The target is a Rieske domain-containing protein from Chryseobacterium, possibly a single domain of a longer chain.

Target sequence: MASWEEIKEGEAKVIKHEGESFAVYKEKEGKIHVLKSTCPHVHCEVRWNSAELSWDCPCHGSRFNVNGKMLTGPTVKDLQRIDIEEGE

The site lies on several strands and their neighboring loops, including both ends of the chain. The binder is a nanobody with three variable loops, CDR1, CDR2 and CDR3.

Starting nanobody: QVQLAESGGGLVQPGGSLRLSCSASGGAFLFLSRGWYRQAPGKQRELVASIILYDGGRTNYADSVKGRFTISRDNVEKRVYLEMNNLKPEDTAVYYCNAEGIFGEYWGQGTQVTVSS

Folding the sequences together gives this model.
Amino acid sequence: MASWEEIKEGEAKVIKHEGESFAVYKEKEGKIHVLKSTCPHVHCEVRWNSAELSWDCPCHGSRFNVNGKMLTGPTVKDLQRIDIEEGE
Amino acid sequence: QVQLAESGGGLVQPGGSLRLSCSASGGAFLFLSRGWYRQAPGKQRELVASIILYDGGRTNYADSVKGRFTISRDNVEKRVYLEMNNLKPEDTAVYYCNAEGIFGEYWGQGTQVTVSS
């Protein structure tokens, strides 16, 4: 049986699937945001910043909000938002 | 919790067709992919078909079923299907629905498909 843990409200996690990485954030209200976690600038993996509620690229300082919108460059592209199959 | 349920299995003659269905229910889930596996007696479980639920819905098929089987999904009903055409005796197996979620993997209990004269 595969083992996994549910992400808690207010928490974020990077997960991998089929060679892709995903930045997952669960809001306090339970809504889940899934983004591709690779920064468009130099393809570094973003890291969660719990103080700012942002995904931060450690390579050149790009920052993105939970919806993947760029907050701070040097990238000029957002992180791709992923619509996955959800149950109620 | 989340449960997958297969339907549509049965006995069919060689050359026949079946359509398997898999539903997901029983709670909140976040799936990245859905798939079908099969296991014949004395053999290892093998991937039959899969579909990625992001990036436009990429599909994969085992070589032994390409051109005969088709995986598809209904996102409104949260169902995935396996349409099986030109069935052969070697397709006889228990067919399992699978889903890979953000936090883990889910399996159905399986449905028997028997292809025999």
């Amino acid at each position: 049986m595969a083992s996994w843990e549910e992400i808690k409200e207010g928490e974020a996690k990077v997960i991998k699937h089929e060679g892709e990485s995903f930045a997952v954030y669960k809001e306090k209200e339970g809504k889940i945001h899934v983004l591709k976690s690779t920064c468009p600038h130099v393809h570094c993996e973003v890291r969660w910043n719990s103080a700012e509620l942002s995904w931060d690229c450690p390579c050149h300082g790009s920052r993105f909000n939970v919806n993947g919108k760029m907050l701070t460059g040097p990238t000029v592209k957002d992180l791709q938002r992923i619509d996955i199959e959800e149950g109620e | 919790q989340v449960q997958l349920a297969e339907s549509g299995g049965g006995l069919v003659q060689p050359g026949g067709s079946l359509r398997l269905s898999c539903s997901a229910s029983g709670g909140a889930f976040l799936f990245l992919s859905r798939g079908w596996y099969r296991q014949a007696p004395g053999k290892q479980r093998e991937l039959v078909a899969s579909i990625i639920l992001y990036d436009g819905g990429r599909t994969n098929y085992a070589d032994s079923v390409k051109g005969r089987f088709t995986i598809s999904r209904d996102n409104v009903e949260k169902r995935v299907y396996l349409e099986m055409n030109n069935l052969k005796p070697e397709d006889t197996a228990v067919y399992y629905c699978n889903a890979e979620g953000i936090f883990g993997e889910y399996w159905g209990q399986g449905t028997q498909v028997t292809v025999s004269s």

Numbering runs sequentially along each chain and follows no antibody scheme. The target's strands present hydrophobic Ile15, Phe22, Val24, Ile32 and Val34 alongside His17, Glu20, Lys36 and Glu85. Its loops contribute Met1 through Ile7, Ile82 and Ile84, among others.

Nothing here has been measured in an assay: all structures and effects on binding are a model's predictions. Each round applies edits chosen by a script to the running best. At first this is the starting nanobody, which the model cannot place reliably on the target.

## Round 1: CDR1 and CDR2

The edits are p.Phe31Tyr and p.Ser33Leu in CDR1 and the charge reversal p.Asp55Lys in CDR2. The old residues have no assignable contacts. The combination is disfavored by the calculation and dropped. Its placement is also uncertain, so no contact explains the loss.

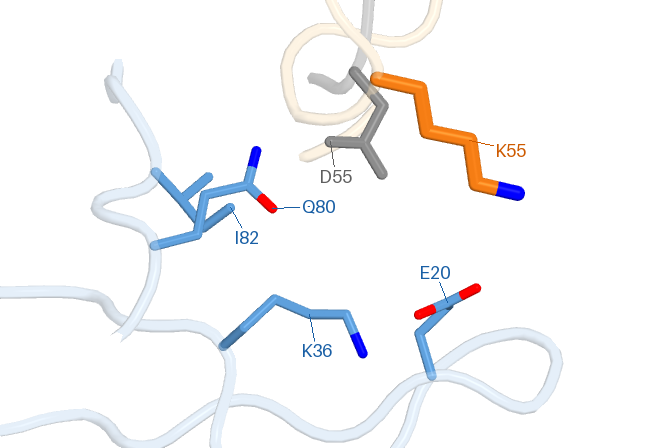
The edit p.Asp55Lys is shown with target Glu20, Lys36, Gln80 and Ile82; close-ups have the old side chain gray, the new one orange and target residues blue. Each close-up shows one of several predicted models, with close polar atoms joined by dashes; the text follows the consensus of the predictions, so the two can differ.

## Round 2: Proline in CDR1

The edit p.Leu32Pro replaces a leucine whose partners are undefined. The variant underperforms in silico, and leucine stays. No dependable pose emerges, though proline's rigid ring and missing backbone NH may distort the loop.

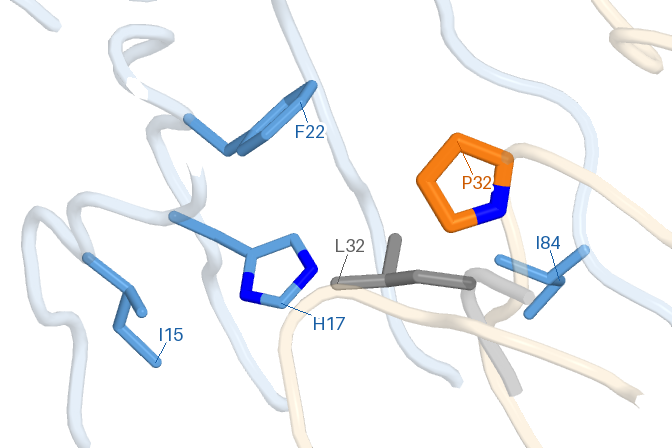
The edit p.Leu32Pro appears with target Ile15, His17, Phe22 and Ile84.

## Round 3: Serine in CDR3

With p.Gly104Ser, a glycine of unknown contacts gains a small polar side chain. The edit is predicted to be harmless, but brings no gain and is not kept. The binding geometry remains unresolved.

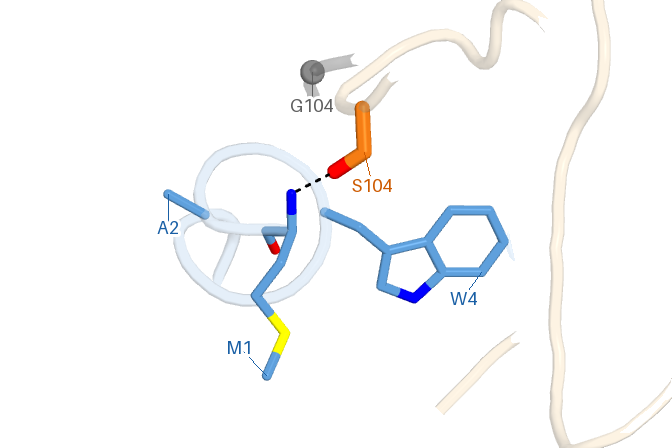
Target Met1, Ala2 and Trp4 are drawn with p.Gly104Ser.

## Round 4: Position 103

The CDR3 edit p.Phe103Leu exchanges an aromatic ring, with no established partners, for a smaller aliphatic group. The predicted effect is neutral, and the starting design stands. Neither version docks convincingly, so the tie says little about this position.

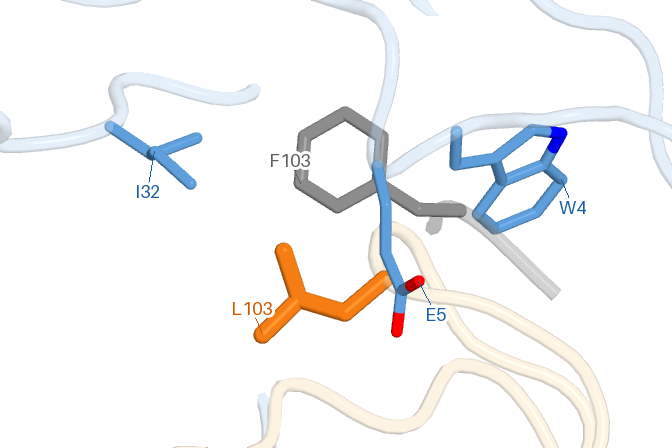
The edit p.Phe103Leu appears with target Trp4, Glu5 and Ile32, the old binder superimposed on the new pose.

## Round 5: Position 29

In CDR1, p.Phe29His substitutes a more polar ring for another phenylalanine without defined contacts. The calculation is indifferent, and phenylalanine remains. There is still no trustworthy interface to interpret.

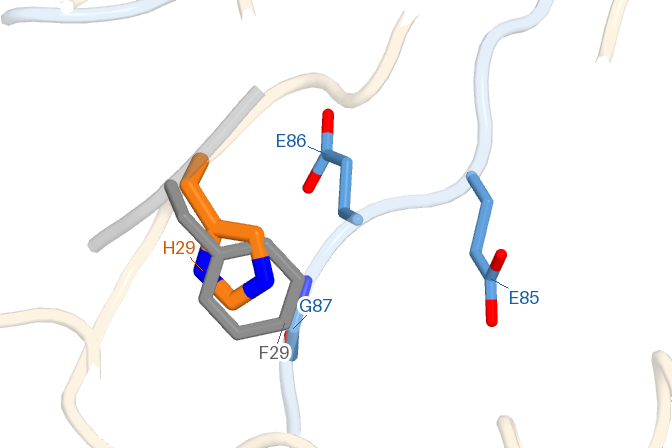
Target Glu85, Glu86 and Gly87 accompany p.Phe29His.

## Round 6: One edit per loop

This round combines p.Ala28Glu in CDR1, p.Leu53Val in CDR2 and p.Phe103Trp in CDR3, all at positions lacking assigned partners. The variant outperforms the start in silico and becomes the running best.

A credible pose now appears. Trp103 lies against target Ala2, Ser3, Glu6 and Ile7, and Val53 against target Ile84 and Glu85. Glu28 sits near target Glu6, a potentially repulsive pairing. The broad tryptophan ring may anchor CDR3 on the target's N-terminal segment, but the three contributions cannot be separated.

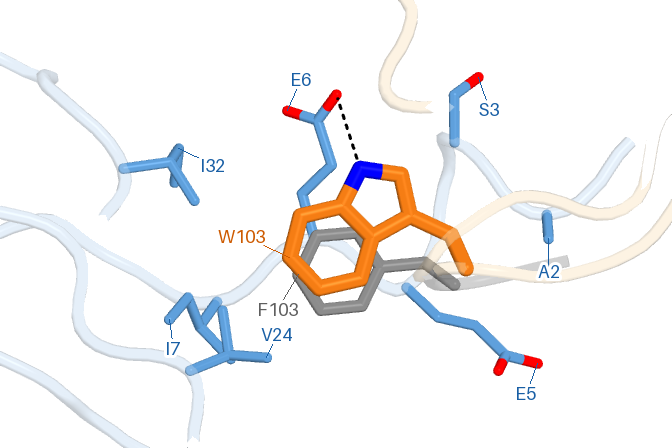
The edit p.Phe103Trp is shown among target residues including Ala2, Ser3, Glu6, Ile7 and Val24.

## Round 7: Charge and shape in CDR1

The edits are p.Glu28Lys, p.Leu32Ile and p.Arg34Leu. Beforehand, Glu28 is near target Glu6, Leu32 rests on target His17, and Arg34 forms a salt bridge with target Glu85. The predicted effect is strongly negative, and all are discarded. The pose is no longer reliable. Losing the salt bridge is a plausible cause, although the altered branching at 32 or the lysine at 28 could also contribute.

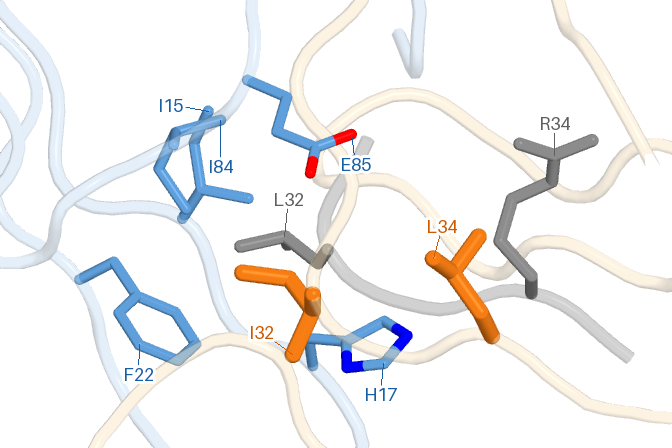
The edits p.Leu32Ile and p.Arg34Leu appear with target Ile15, His17, Phe22, Ile84 and Glu85.

## Round 8: CDR1 and CDR3

Here p.Leu32Arg joins p.Trp103Tyr and p.Tyr106Ala. Leu32 touches target His17 and Trp103 covers the target's N-terminal segment, while Tyr106 has no consistent partner. The set is predicted to be harmful and is rejected. The model cannot settle on a placement, perhaps because a charge at 32 and a smaller ring at 103 spoil the packing.

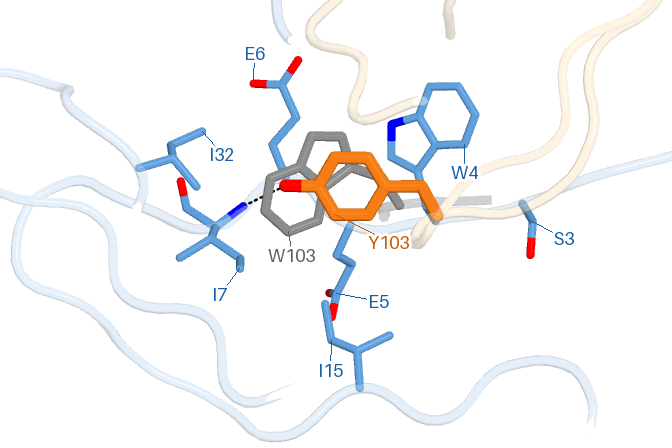
The edit p.Trp103Tyr is drawn with target Ser3 through Ile7, Ile15 and Ile32.

## Round 9: Valine at 32

On its own, p.Leu32Val shortens the side chain resting on target His17. It is disfavored by the calculation, so leucine is retained. This edit alone makes the pose uncertain. Valine branches next to the backbone and may either fall short of the histidine or constrain CDR1.

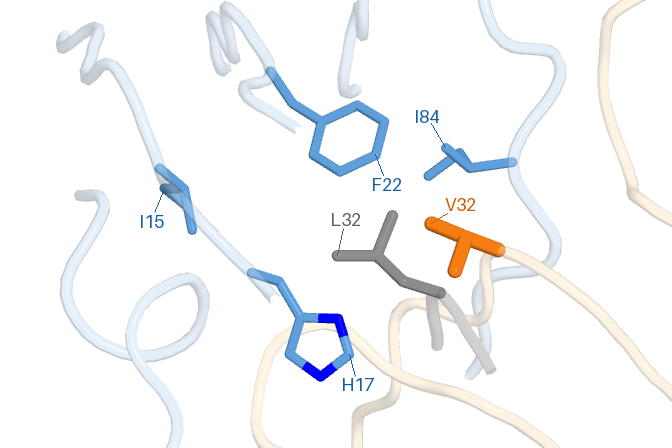
Target Ile15, His17, Phe22 and Ile84 are shown with p.Leu32Val.

## Round 10: Position 102

The CDR3 edit p.Ile102Leu replaces a residue touching target Ile15 and Ile84 with its isomer. The variant outperforms the running best by a wide margin in silico and takes its place.

Leu102 keeps those partners and also reaches target Val24 and Val34. Size and hydrophobicity hardly change, so shape is the likely reason: moving the branch one carbon outward appears to fit the side chain better to the hydrophobic face of the strands.

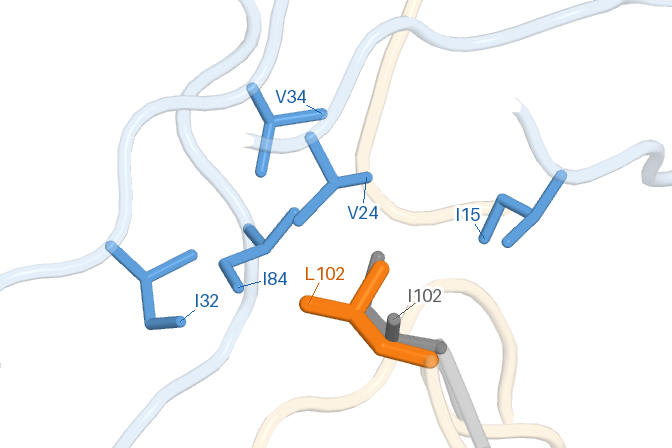
The edit p.Ile102Leu appears among target Ile15, Val24, Ile32, Val34 and Ile84.

## Round 11: Positions 27, 53 and 54

The edits are p.Gly27Asn, p.Val53Arg and p.Tyr54Phe. Gly27 in CDR1 grazes target Gly87 and Glu88. In CDR2, Val53 meets target Ile84 and Glu85, while Tyr54 hydrogen-bonds to target His17 and nestles against target His17, Phe22 and Ile82. The calculation strongly disfavors the set, which is dropped. No clear pose survives. Removing the tyrosine hydroxyl and crowding position 53 with arginine are both reasonable suspects.

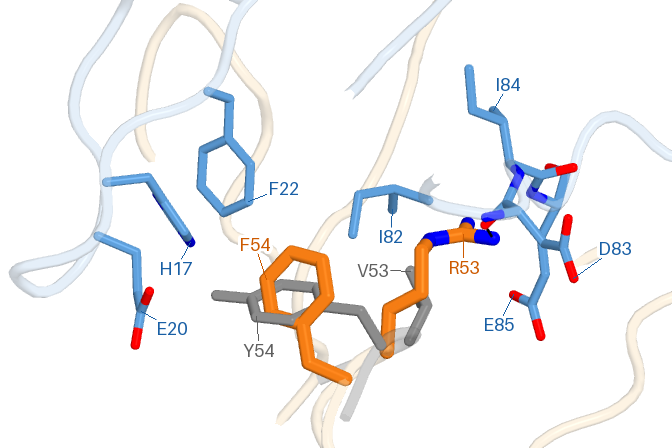
The edits p.Tyr54Phe and p.Val53Arg are drawn with target His17, Glu20, Phe22 and Ile82 through Glu85.

## Round 12: Glycine at 55

The edit p.Asp55Gly removes a carboxylate that forms a salt bridge with target Lys36 but also lies near target Glu20. The predicted effect is about nil, and aspartate stays. Glycine makes no persistent contact, so the lost attraction and the relieved repulsion may roughly cancel.

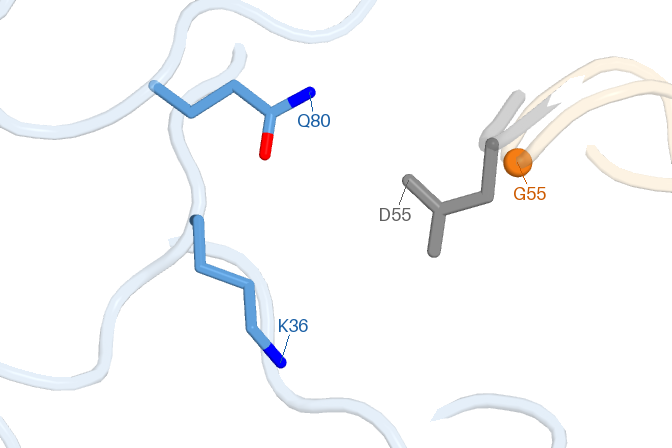
Target Lys36 and Gln80 accompany p.Asp55Gly.

## Round 13: Positions 32, 52 and 104

This round makes p.Leu32Met, p.Ile52Val and p.Gly104Ser. Leu32 lies against target His17, which Ile52 in CDR2 only brushes, and Gly104 lightly touches target Ser3. Together they are predicted to be helpful, and all enter the running best.

Met32 contacts target Phe22 as well as His17. Val52 skims target His17 and Glu18, and Ser104 skims target Trp4. Elsewhere, binder Arg58 gains a salt bridge with target Glu20. That bridge or methionine's flexible reach could explain the gain, but no edit is isolated.

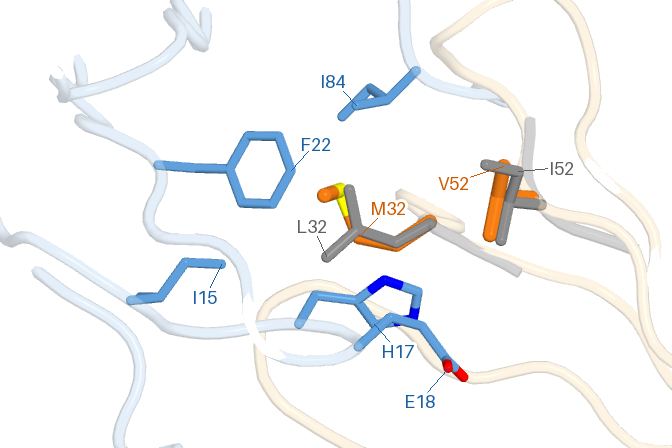
The edits p.Leu32Met and p.Ile52Val appear with target Ile15, His17, Glu18, Phe22 and Ile84.

## Round 14: Positions 31, 34 and 54

The edits are p.Phe31Glu, p.Arg34Thr and p.Tyr54Leu. Phe31 lies against target Glu85, their backbones hydrogen-bonded, and Arg34 pairs with the same glutamate. Tyr54 engages target His17, Phe22 and Ile82. The variant underperforms severely in silico and is set aside. Its placement becomes uncertain, plausibly because an acid arrives beside target Glu85 just as a positive partner leaves, and because leucine cannot supply tyrosine's hydrogen bond.

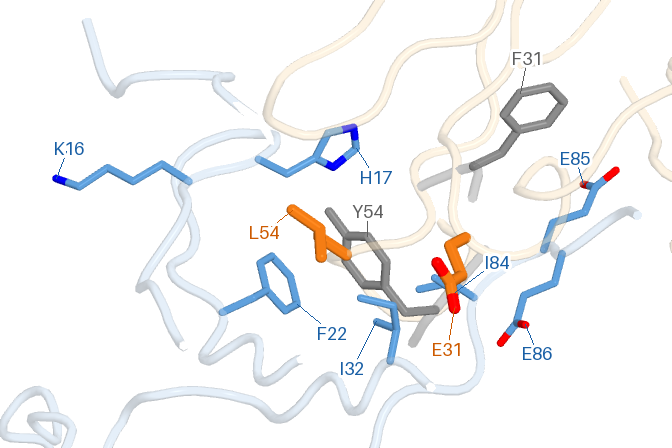
The edits p.Tyr54Leu and p.Phe31Glu are overlaid on the earlier pose, with target residues including His17, Phe22, Ile84 and Glu85.

## Round 15: Positions 28, 30 and 33

CDR1 receives p.Glu28Lys, p.Leu30Gly and p.Ser33Asp. Glu28 now touches target Glu88 and shares a backbone hydrogen bond with it, Leu30 contacts target Ile84 and Glu86, and Ser33 hydrogen-bonds to target His17. The edits are predicted to be very harmful, and none is kept. Without a reliable pose, explanations are tentative: glycine may loosen the loop, and aspartate may fit poorly in serine's place. Lys28 has again appeared in a losing set, but is untested alone.

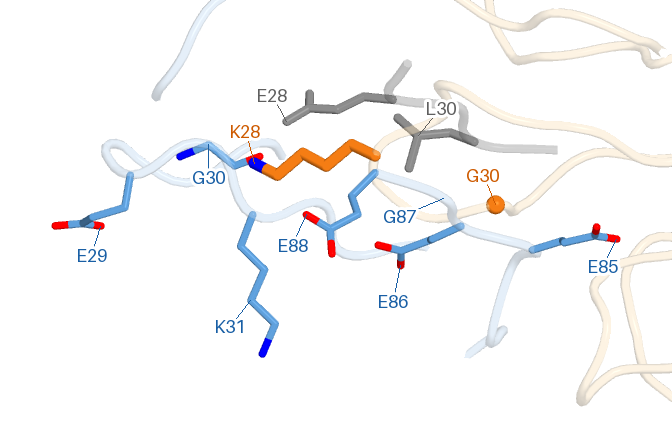
The edits p.Glu28Lys and p.Leu30Gly are overlaid on the earlier pose, with target Glu29 through Lys31 and Glu85 through Glu88.

## Round 16: Positions 27, 31 and 55

The edits are p.Gly27Ser, p.Phe31Ile and p.Asp55Glu. Gly27 brushes target Gly87 and Glu88, Phe31 engages target Glu85, and Asp55 sits by target Lys36 and Glu20. The predicted effect is negative, leaving the running best unchanged.

Ser27 still grazes target Glu88, Ile31 preserves the old contacts, and Glu55 keeps its charged neighbors while adding target Ile82. Binder Leu30 gains target Ile32, whereas Leu102 loses target Val34. These small shifts do not clearly explain the result.

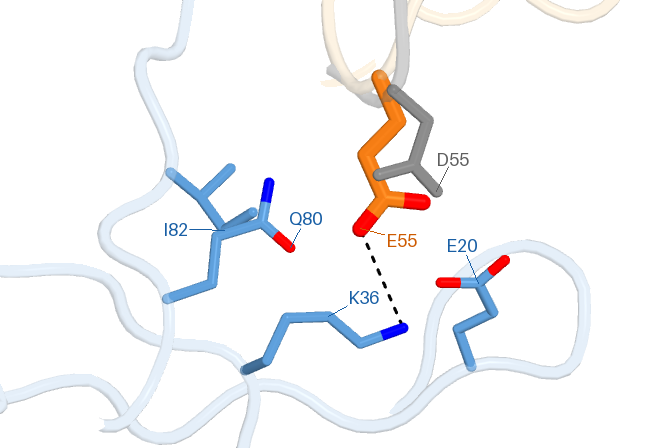
Target Glu20, Lys36, Gln80 and Ile82 are drawn with p.Asp55Glu.

## Round 17: Position 58

In CDR2, p.Arg58Asn replaces the arginine paired with target Glu20. The variant underperforms in silico, and arginine is retained. Shorter and neutral, Asn58 finds no lasting partner, which suggests that the salt bridge is useful in this design.

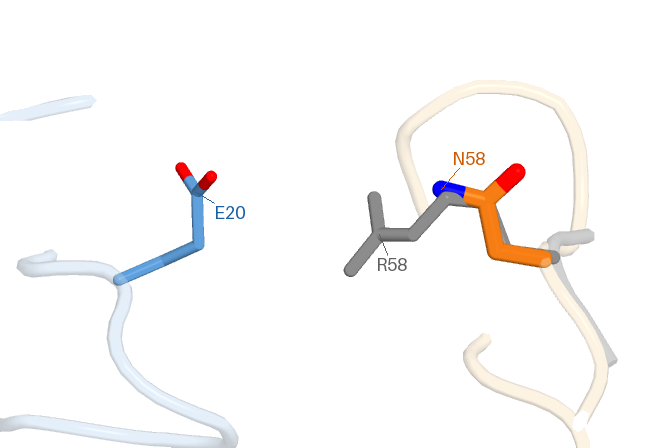
The edit p.Arg58Asn is shown with target Glu20.

## Round 18: Positions 30, 32 and 106

This round combines p.Leu30Asn, the reversion p.Met32Leu and p.Tyr106Asp. Leu30 touches target Ile84 and Glu86, Met32 touches target His17 and Phe22, and Tyr106 has no stable contact. The combination is favored by the calculation and becomes the running best.

Asn30 retains only target Ile84 and Leu32 only target His17, while Asp106 just reaches target Met1. Binder Tyr54 gains a hydrogen bond to the backbone of target His17 and packing against target Glu20. Leu102 gains a backbone hydrogen bond to target Trp4 but loses target Val34, and the salt bridge from binder Arg58 disappears. The benefit may come from a resettling that improves hydrogen bonding, though no single edit can be credited.

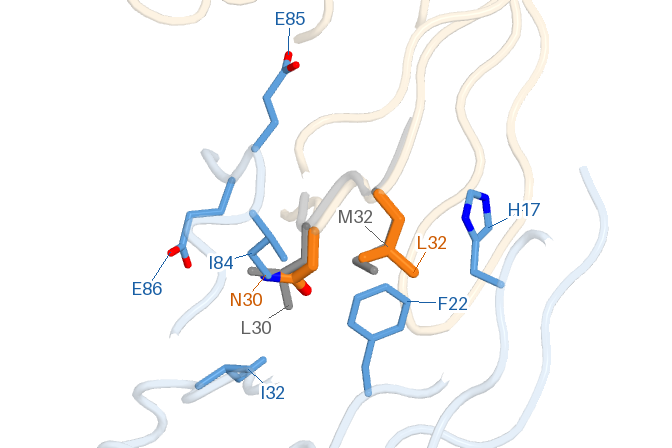
The edits p.Leu30Asn and p.Met32Leu appear with target His17, Phe22, Ile32 and Ile84 through Glu86.

## The resulting design

The round 18 design is the best overall. It far outperforms the start in silico and has a confidently modelled interface. It carries p.Ala28Glu, p.Leu30Asn, p.Ile52Val, p.Leu53Val, p.Ile102Leu, p.Phe103Trp, p.Gly104Ser and p.Tyr106Asp.

Final nanobody: QVQLAESGGGLVQPGGSLRLSCSASGGEFNFLSRGWYRQAPGKQRELVASIVVYDGGRTNYADSVKGRFTISRDNVEKRVYLEMNNLKPEDTAVYYCNAEGLWSEDWGQGTQVTVSS

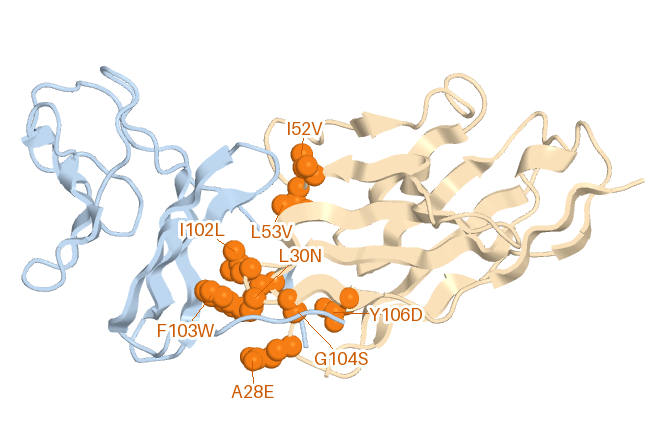
The whole complex is shown with the target pale blue, the binder pale orange and side chains that differ from the start as orange spheres.

## What the target wants

The predictions favor a hydrophobic CDR3 shaped to the target's strands. Leucine at 102, finally against target Val24, Ile32 and Ile84, is the only gain traced to a single edit. Beside it, the large ring of Trp103 meets target Glu6, Ile7 and Val24, while the loop's backbone hydrogen-bonds to target Ala2 and Trp4.

Around target His17, the favored designs combine packing from leucine or methionine at 32 with hydrogen bonds from Ser33, Tyr54 and, in the final model, Glu100. At the target's acidic C-terminal end, binder Arg34 and framework Arg73 form salt bridges with target Glu85, Phe29 and Phe31 make backbone hydrogen bonds to target Gly87 and Glu85, and compact Val53 rests on target Ile84.

Single edits argue against proline or valine at 32, and against asparagine at 58 where arginine reaches target Glu20. Combined edits warn, less specifically, against replacing Phe31, Arg34 or Tyr54, or introducing charge at 32, 33 or 53. The salt bridge from Asp55 appears dispensable, and the best predicted binding comes with well-fitted hydrophobic side chains and intact polar contacts to target His17 and Glu85.